Student: The target is a bacterial PBS lyase, with this sequence: MGLILFPAYRESEKPRCPFCGQPFGRPPEIKPKYEGDFYKWVCPCGAVGAYDTTGHNLGDALMEAIAFAYDDDWEKALAMEADKDYEIKYLDSYHAGDHRVLGGKTYKSGLGAFVFVKLKNLKFLH

The starting minibinder is: EIKIRFKKKVIIISGEVKDESKALRIIDYLKRKFKNLPFKVKMVRLRDGRIHFFLFFRNVRYLRKKFKKFRFVLRGSGNESILIWKIRR

Folding the sequences together gives this model.
Amino acid sequence: MGLILFPAYRESEKPRCPFCGQPFGRPPEIKPKYEGDFYKWVCPCGAVGAYDTTGHNLGDALMEAIAFAYDDDWEKALAMEADKDYEIKYLDSYHAGDHRVLGGKTYKSGLGAFVFVKLKNLKFLH
Amino acid sequence: EIKIRFKKKVIIISGEVKDESKALRIIDYLKRKFKNLPFKVKMVRLRDGRIHFFLFFRNVRYLRKKFKKFRFVLRGSGNESILIWKIRR
């Protein structure tokens, strides 16, 4: 390639679930149309991921991920508590065009973010 | 910035502030404003220390009408400024 790459791209890496480290595929660009404003999926480890294309609505994406983890039972999801009933992790600085997370830099323009929610097993994970 | 979103079974009023004390003041203001309506409150701390708060109401017809009217007022330039101005004090 003959293009000059920005320094932040050189430190980029493929996105991985912050709970289990497994890579995940490029989220589709879908229009919000019914029960959700954010694309969501289930990692093989059981965590629910939610994609915020702009990184500016991550709180709303988090709430959708929590509800999704409880089968869209919003009353149950509202009653649950972080760190007690579920754990939250984030993945910032996502460059959608390249499907990479930009690391070790301050470049923020046009970057998305992910939030992941994993339900806790109260009796340990066996 | 305060948002109002309509889900199938719930109506959500949410906002994000820099710290917990400001979130509590906004929640207290909204509790007084909606004191005659049943709702629940939830707060979540984001990784950068910001607080995202939520008020949740049942999505029933009269509340849908009420909050669509309220949403219009909140999104109006003057009304949103007035609400934020009161909270910042």

Tutor: Every structure here is computed, and every gain, loss or lack of effect is an estimate rather than a measurement.

Student: What happens with p.Lys3Glu, p.Lys8Asn and p.Lys42Arg in the binder? On the target, Lys3 bonds to Asn57 and Asp60, Lys8 grazes Glu35, and Lys42 meets Met63, Leu78 and the Met80 backbone.

Tutor: The mutant ranks lower and cannot be placed reliably. Glu3 might repel the target's Asp60, though any of the three could be responsible.

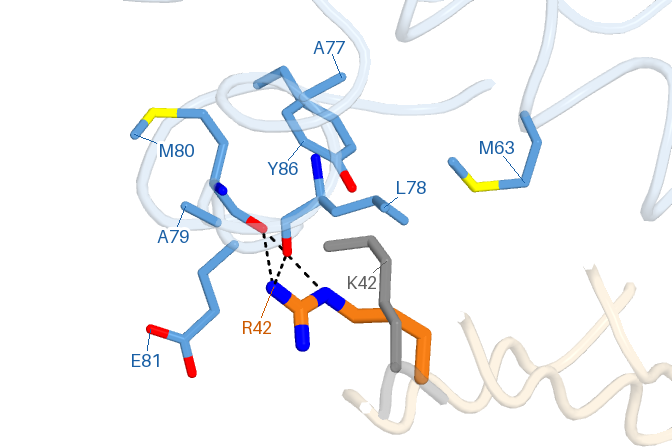
The p.Lys42Arg site near Met63, Leu78 and Met80, with the old side chain gray, the new one orange and target residues blue. Throughout, dashed lines are the polar contacts of just the one model drawn; the text goes by what most predictions agree on, which may be fewer bonds.

Student: And p.Arg5Tyr, p.Lys42Ala and p.Arg47Gly? Arg5 forms salt bridges with the target's Asp37, Asp60 and Glu64, while Arg47 lies against its Tyr90 and pairs with Asp92.

Tutor: These are predicted to be deleterious, and the docking becomes uncertain. Removing three positive charges probably suits this acidic surface poorly.

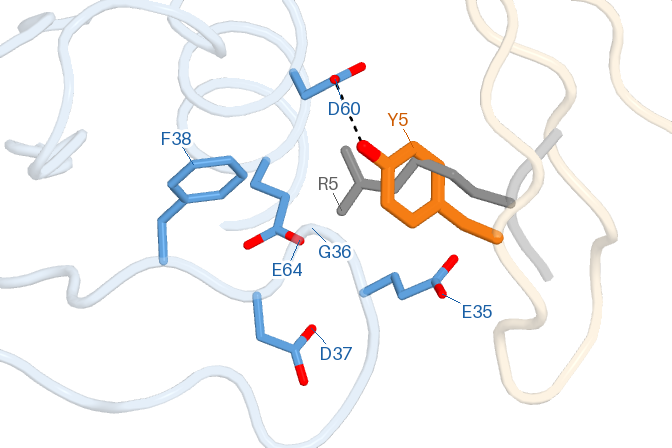
The p.Arg5Tyr site with the target's Asp37, Asp60 and Glu64.

Student: What about p.Arg5Met, p.Val10Gln and p.Ser14Ala? Val10 rests on the target's Trp74, and Ser14 hydrogen-bonds to its Asp60.

Tutor: The mutant ranks far lower, with no dependable binding mode. Methionine cannot form arginine's salt bridges and alanine lacks serine's hydroxyl, so the losses may add up.

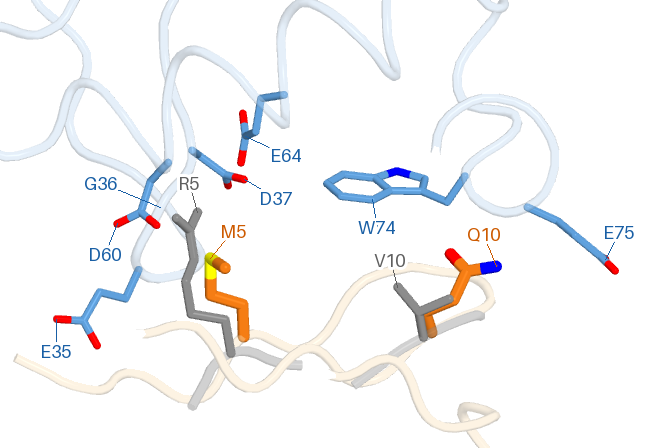
The p.Arg5Met and p.Val10Gln sites with the target's Asp37, Asp60, Glu64 and Trp74.

Student: Take p.Lys31Arg, p.Arg50His and p.Val60Thr, at positions with no lasting target contact.

Tutor: They are predicted to be neutral. The new residues also stay clear, and the binder's Lys7 loses its salt bridge to the target's Asp37 at no evident cost.

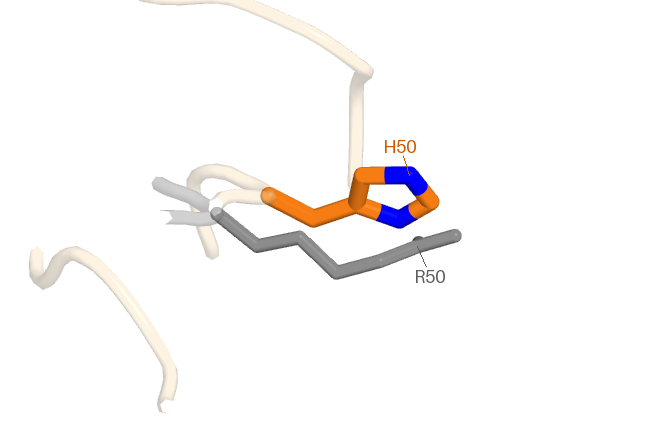
The p.Arg50His site, with no target residue near enough to draw.

Student: How about p.Arg5Leu, p.Lys8Tyr and p.Leu46Phe? Leu46, on the third strand, only brushes the target's Gly59 and Tyr90.

Tutor: The mutant ranks lower, its position unresolved. Losing Arg5's charge is again a suspect, though the new aromatic rings could contribute.

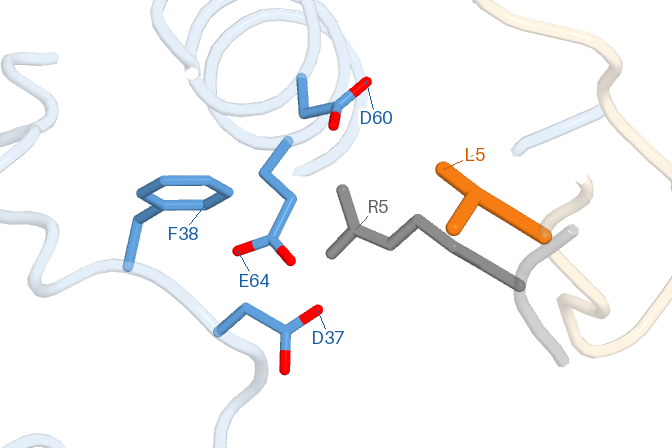
The p.Arg5Leu site with the target's Asp37, Asp60 and Glu64.

Student: And p.Lys8Arg alone, in the loop skimming the target's Glu35?

Tutor: The ranking hardly moves. Arg8 finds no steady partner, suggesting that the faint contact matters little.

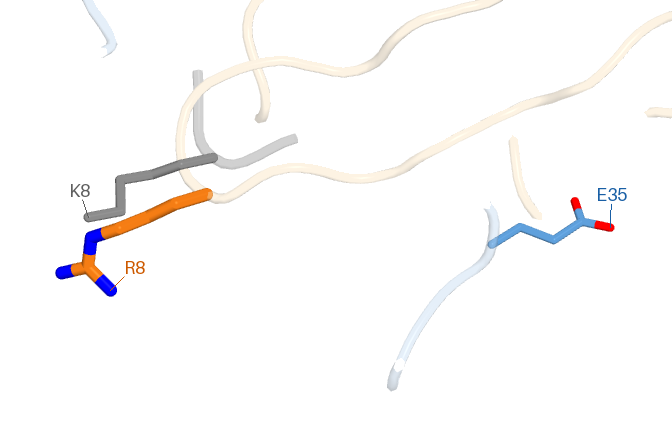
The p.Lys8Arg site with the target's Glu35.

Student: What does p.Ser14His do, given serine's hydrogen bond to the target's Asp60?

Tutor: It is predicted to be neutral. His14 merely grazes Asp60, and the binder's Phe56 leaves the target's Trp74. That hydrogen bond seems dispensable.

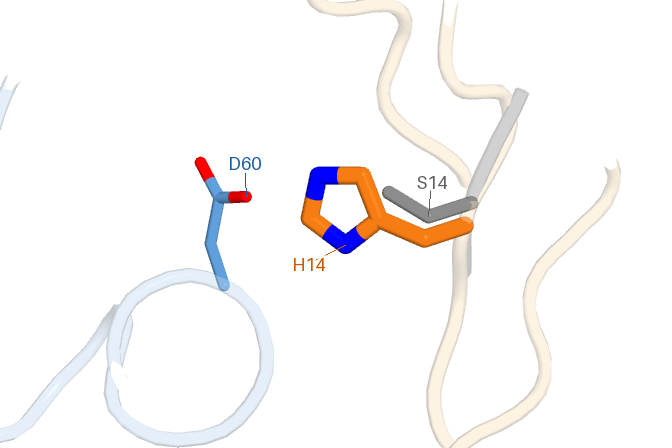
The p.Ser14His site with the target's Asp60.

Student: What of p.Leu46Met, where leucine just reaches the target's Gly59 and Tyr90?

Tutor: The modelled interface improves greatly, and this becomes the parent sequence. Met46 settles against the target's Leu58 and Gly59, although the binder's Val44 loosens from Leu62. A longer, unbranched side chain probably fits this helix more closely, where glycine leaves room.

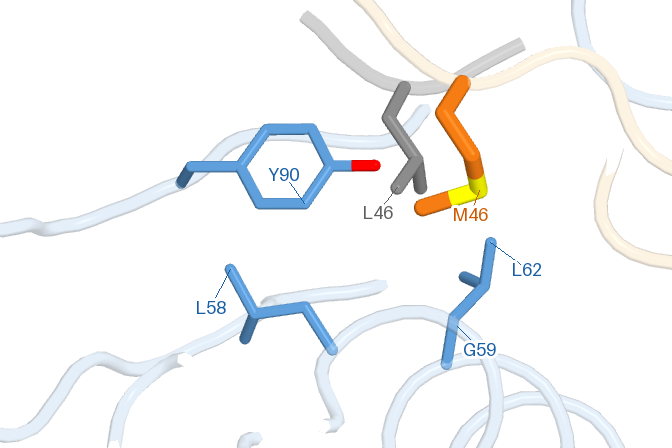
The p.Leu46Met site with the target's Leu58, Gly59, Leu62 and Tyr90.

Student: Consider p.Lys40Ile, p.His52Tyr and p.Phe56Gln. On the target, Lys40 pairs with Glu75 and touches Leu78, His52 covers Gly59 and bonds to Asp60, and Phe56 contacts Met63, Trp74 and Leu78.

Tutor: The modelled interface deteriorates sharply. Ile40 loses contact and Tyr52 keeps only Gly59. Gln56 bonds to the Glu75 backbone and retains Leu78, but gives up Met63 and Trp74. One new hydrogen bond apparently cannot repay the lost packing and polar contacts.

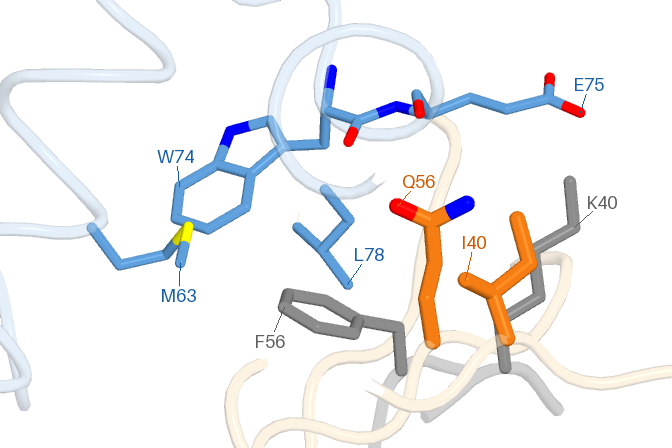
The p.Phe56Gln and p.Lys40Ile sites with the target's Met63, Trp74, Glu75 and Leu78.

Student: And p.Lys40Tyr, p.Lys42Thr and p.Arg47Leu? These residues reach the target's Glu75, its Leu78 and Met80 backbone, and its Asp92, respectively.

Tutor: They are predicted to be strongly deleterious, leaving no trustworthy arrangement. Two salt-bridging charges disappear, and threonine is probably too short for lysine's backbone bonds.

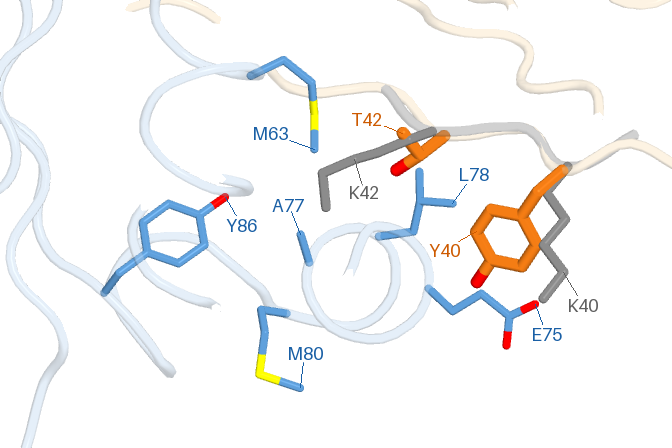
The p.Lys42Thr and p.Lys40Tyr sites, overlaid on the parent's pose, with the target's Glu75, Leu78 and Met80.

Student: What about p.Lys7Arg, p.Ile12Leu and p.Arg47Lys? Lys7 touches the target's Gly36 and Trp74 and pairs with Glu64, Ile12 lies on Trp74, and Arg47 holds Tyr90 and Asp92.

Tutor: The mutant ranks lower. Leu12 and Lys47 keep their partners, while Arg7 retains only the salt bridge. Its lost packing may matter, suggesting that shape counts alongside charge.

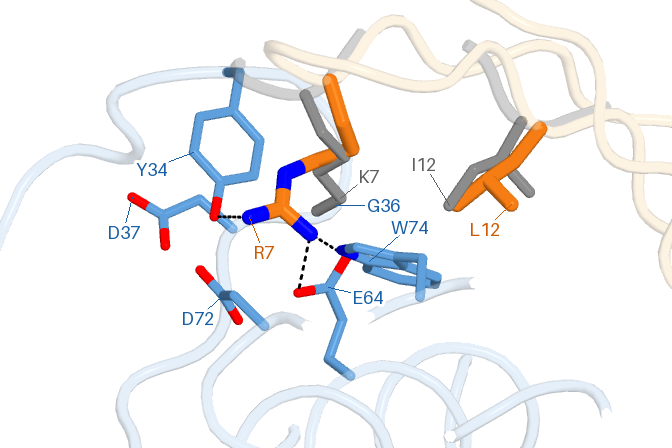
The p.Lys7Arg and p.Ile12Leu sites with the target's Gly36, Glu64 and Trp74.

Student: Take p.Arg5Pro, p.Met46Arg and p.Phe54Arg. Their current target partners are Asp37 and Asp60, Leu58 and Gly59, and Met63, respectively.

Tutor: This ranks far lower, and its placement is unreliable. Proline may disrupt the first strand, while both arginines put charge where nonpolar side chains pack.

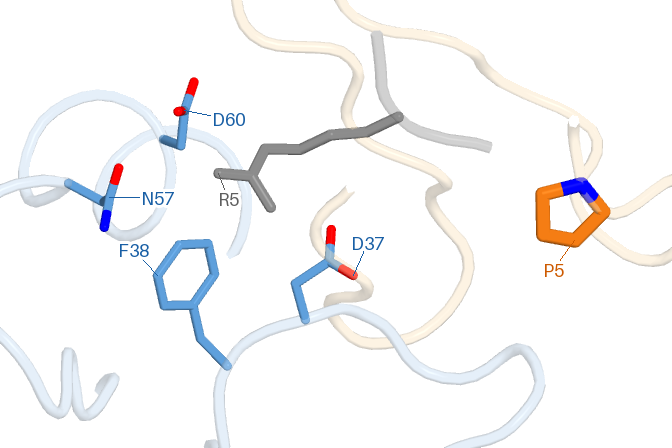
The p.Arg5Pro site, overlaid on the parent's pose, with the target's Asp37 and Asp60.

Student: How do p.Lys3Ile, p.Val10Met and p.Phe54Tyr fare? Lys3 bonds to the target's Asn57 and Asp60, Val10 meets Trp74, and Phe54 meets Met63.

Tutor: The modelled interface deteriorates markedly, and the binder shifts. Ile3 scarcely reaches Asp60, Met10 moves to Glu75, and Tyr54 bonds to the Gly59 backbone while touching Met63 and Leu78. The binder's Lys7 also loses its salt bridge to Glu64, so the added bulk may displace useful contacts.

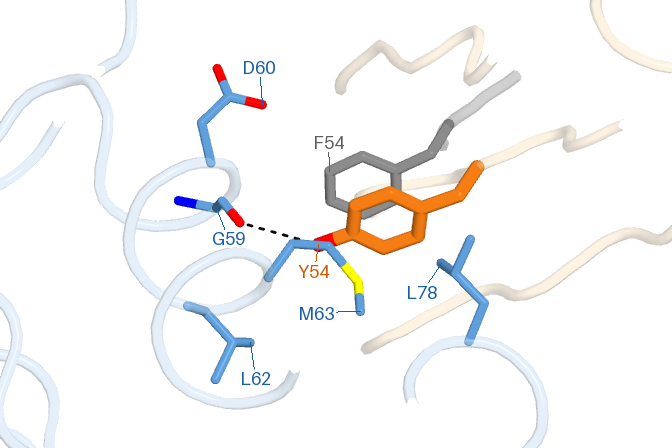
The p.Phe54Tyr site with the target's Gly59, Met63 and Leu78.

Student: And p.Val41Asp, p.Val44Met and p.Arg71Lys? Only Val44 touches the target, lightly, at Leu62.

Tutor: They are predicted to be beneficial and enter the parent sequence. Met44 lies against the target's Leu62 and Met63, while Asp41 and Lys71 make no steady contact. Methionine's reach is the likeliest explanation, though it is not tested alone.

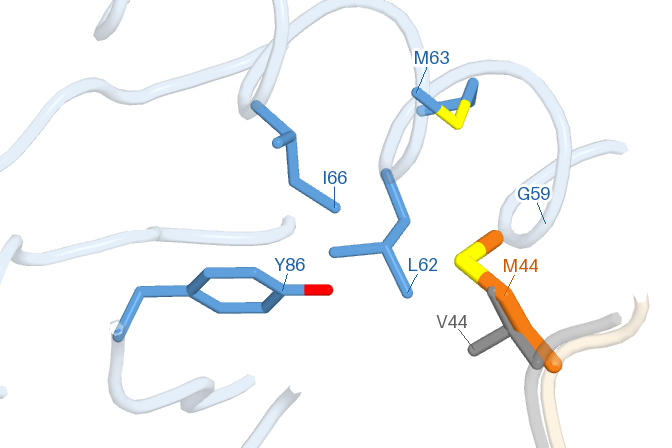
The p.Val44Met site with the target's Leu62 and Met63.

Student: What about p.Glu1Gly, p.Phe56Leu and p.Ile84Gln? Of these, only Phe56 engages the target, at Met63, Trp74 and Leu78.

Tutor: The mutant ranks higher and becomes the parent sequence. Leu56 keeps Trp74 and Leu78 and trades Met63 for Glu75, while Gly1 and Gln84 stay clear. A smaller nonpolar residue may fit well here, but the contacts do not settle which replacement helps.

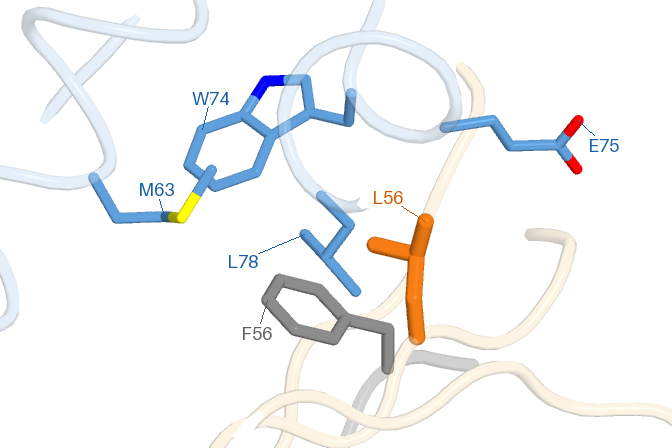
The p.Phe56Leu site with the target's Met63, Trp74, Glu75 and Leu78.

Student: Consider p.Ile12Val, p.Asp41Ser and p.His52Asn. Ile12 sits on the target's Trp74, Asp41 now grazes Leu78, and His52 contacts Gly59 and Asp60.

Tutor: The modelled interface holds level. Val12 and Ser41 keep their contacts, and Asn52 still covers Gly59 without the bond to Asp60. Preserved packing may be enough.

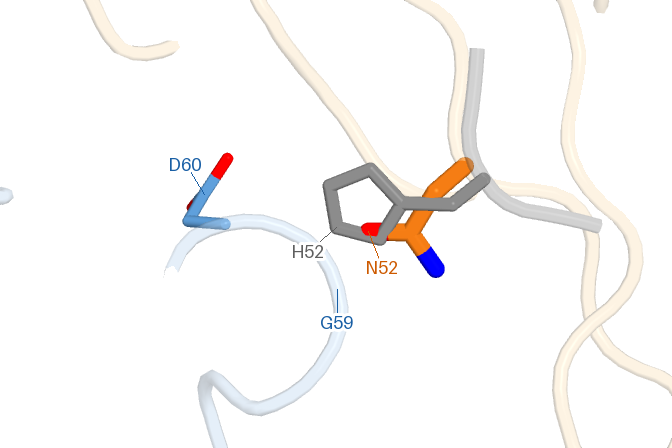
The p.His52Asn site with the target's Gly59 and Asp60.

Student: And p.Leu63Val, in the binder's second helix, off the interface?

Tutor: It is predicted to be neutral, presumably because valine also makes no lasting target contact.

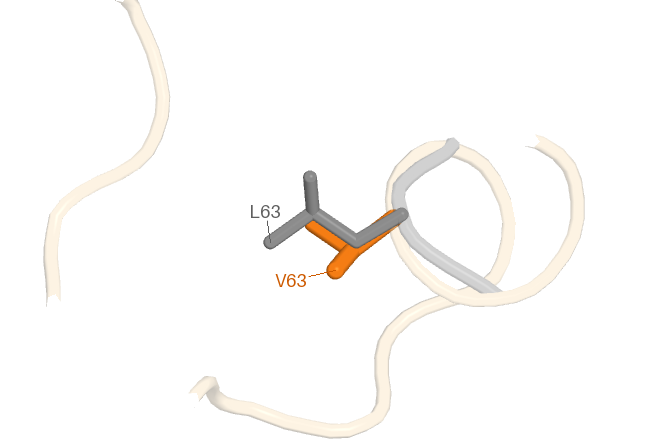
The p.Leu63Val site, with no target residue close enough to show.

Student: What of p.Ile12Lys, p.Arg47Gly and p.His52Ala? Their present target partners are Trp74, Tyr90 and Asp92, and Gly59 and Asp60, respectively.

Tutor: The mutant ranks much lower. Lys12 abandons Trp74 for salt bridges with Asp60 and Glu64, while the binder's Arg5 loses its own to Glu64. Gly47 offers only a backbone bond to Tyr90, and Ala52 hardly reaches Gly59. The new charge pairs may simply compete with existing ones while packing is lost.

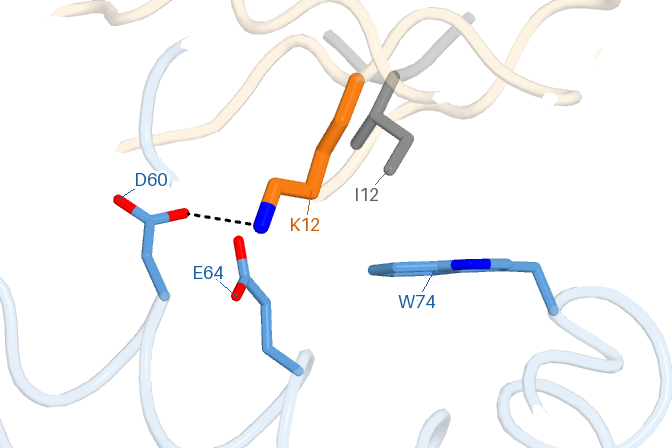
The p.Ile12Lys site with the target's Asp60, Glu64 and Trp74.

Student: Which design is best overall?

Tutor: The parent sequence carrying p.Glu1Gly, p.Val41Asp, p.Val44Met, p.Leu46Met, p.Phe56Leu, p.Arg71Lys and p.Ile84Gln ranks far above the start, with a confidently predicted interface: GIKIRFKKKVIIISGEVKDESKALRIIDYLKRKFKNLPFKDKMMRMRDGRIHFFLLFRNVRYLRKKFKKFKFVLRGSGNESILQWKIRR

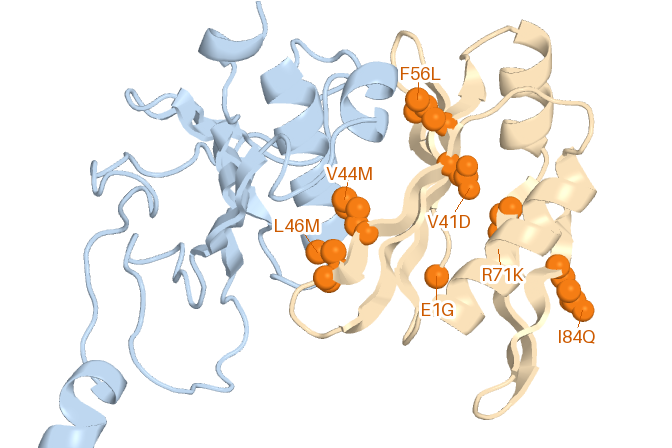
The final complex, with the target pale blue, the binder pale orange and side chains differing from the start as orange spheres.

Student: So what does this target want from a binder?

Tutor: The predictions favor a nonpolar core bordered by positive charges. Binder Met44, Met46 and Phe54 cover the target's helix at Gly59, Leu62 and Met63, with Met46 the only gain shown in isolation. Modestly sized nonpolar residues at binder positions 10, 12 and 56 suit the target's Trp74.

Around them, the predictions favor binder Lys3, Arg5 and Lys7 facing the target's Asp37, Asp60 and Glu64, Lys42 reaching the backbone of Leu78 and Met80, and Arg47 at Tyr90 and Asp92. The hydrogen bonds from binder Ser14 and His52 look optional.

They argue against stripping those charges, putting charged or polar residues on the nonpolar contacts, or adding bulk at positions 10 and 54. Those cautions come from combined replacements, so each position's share remains uncertain.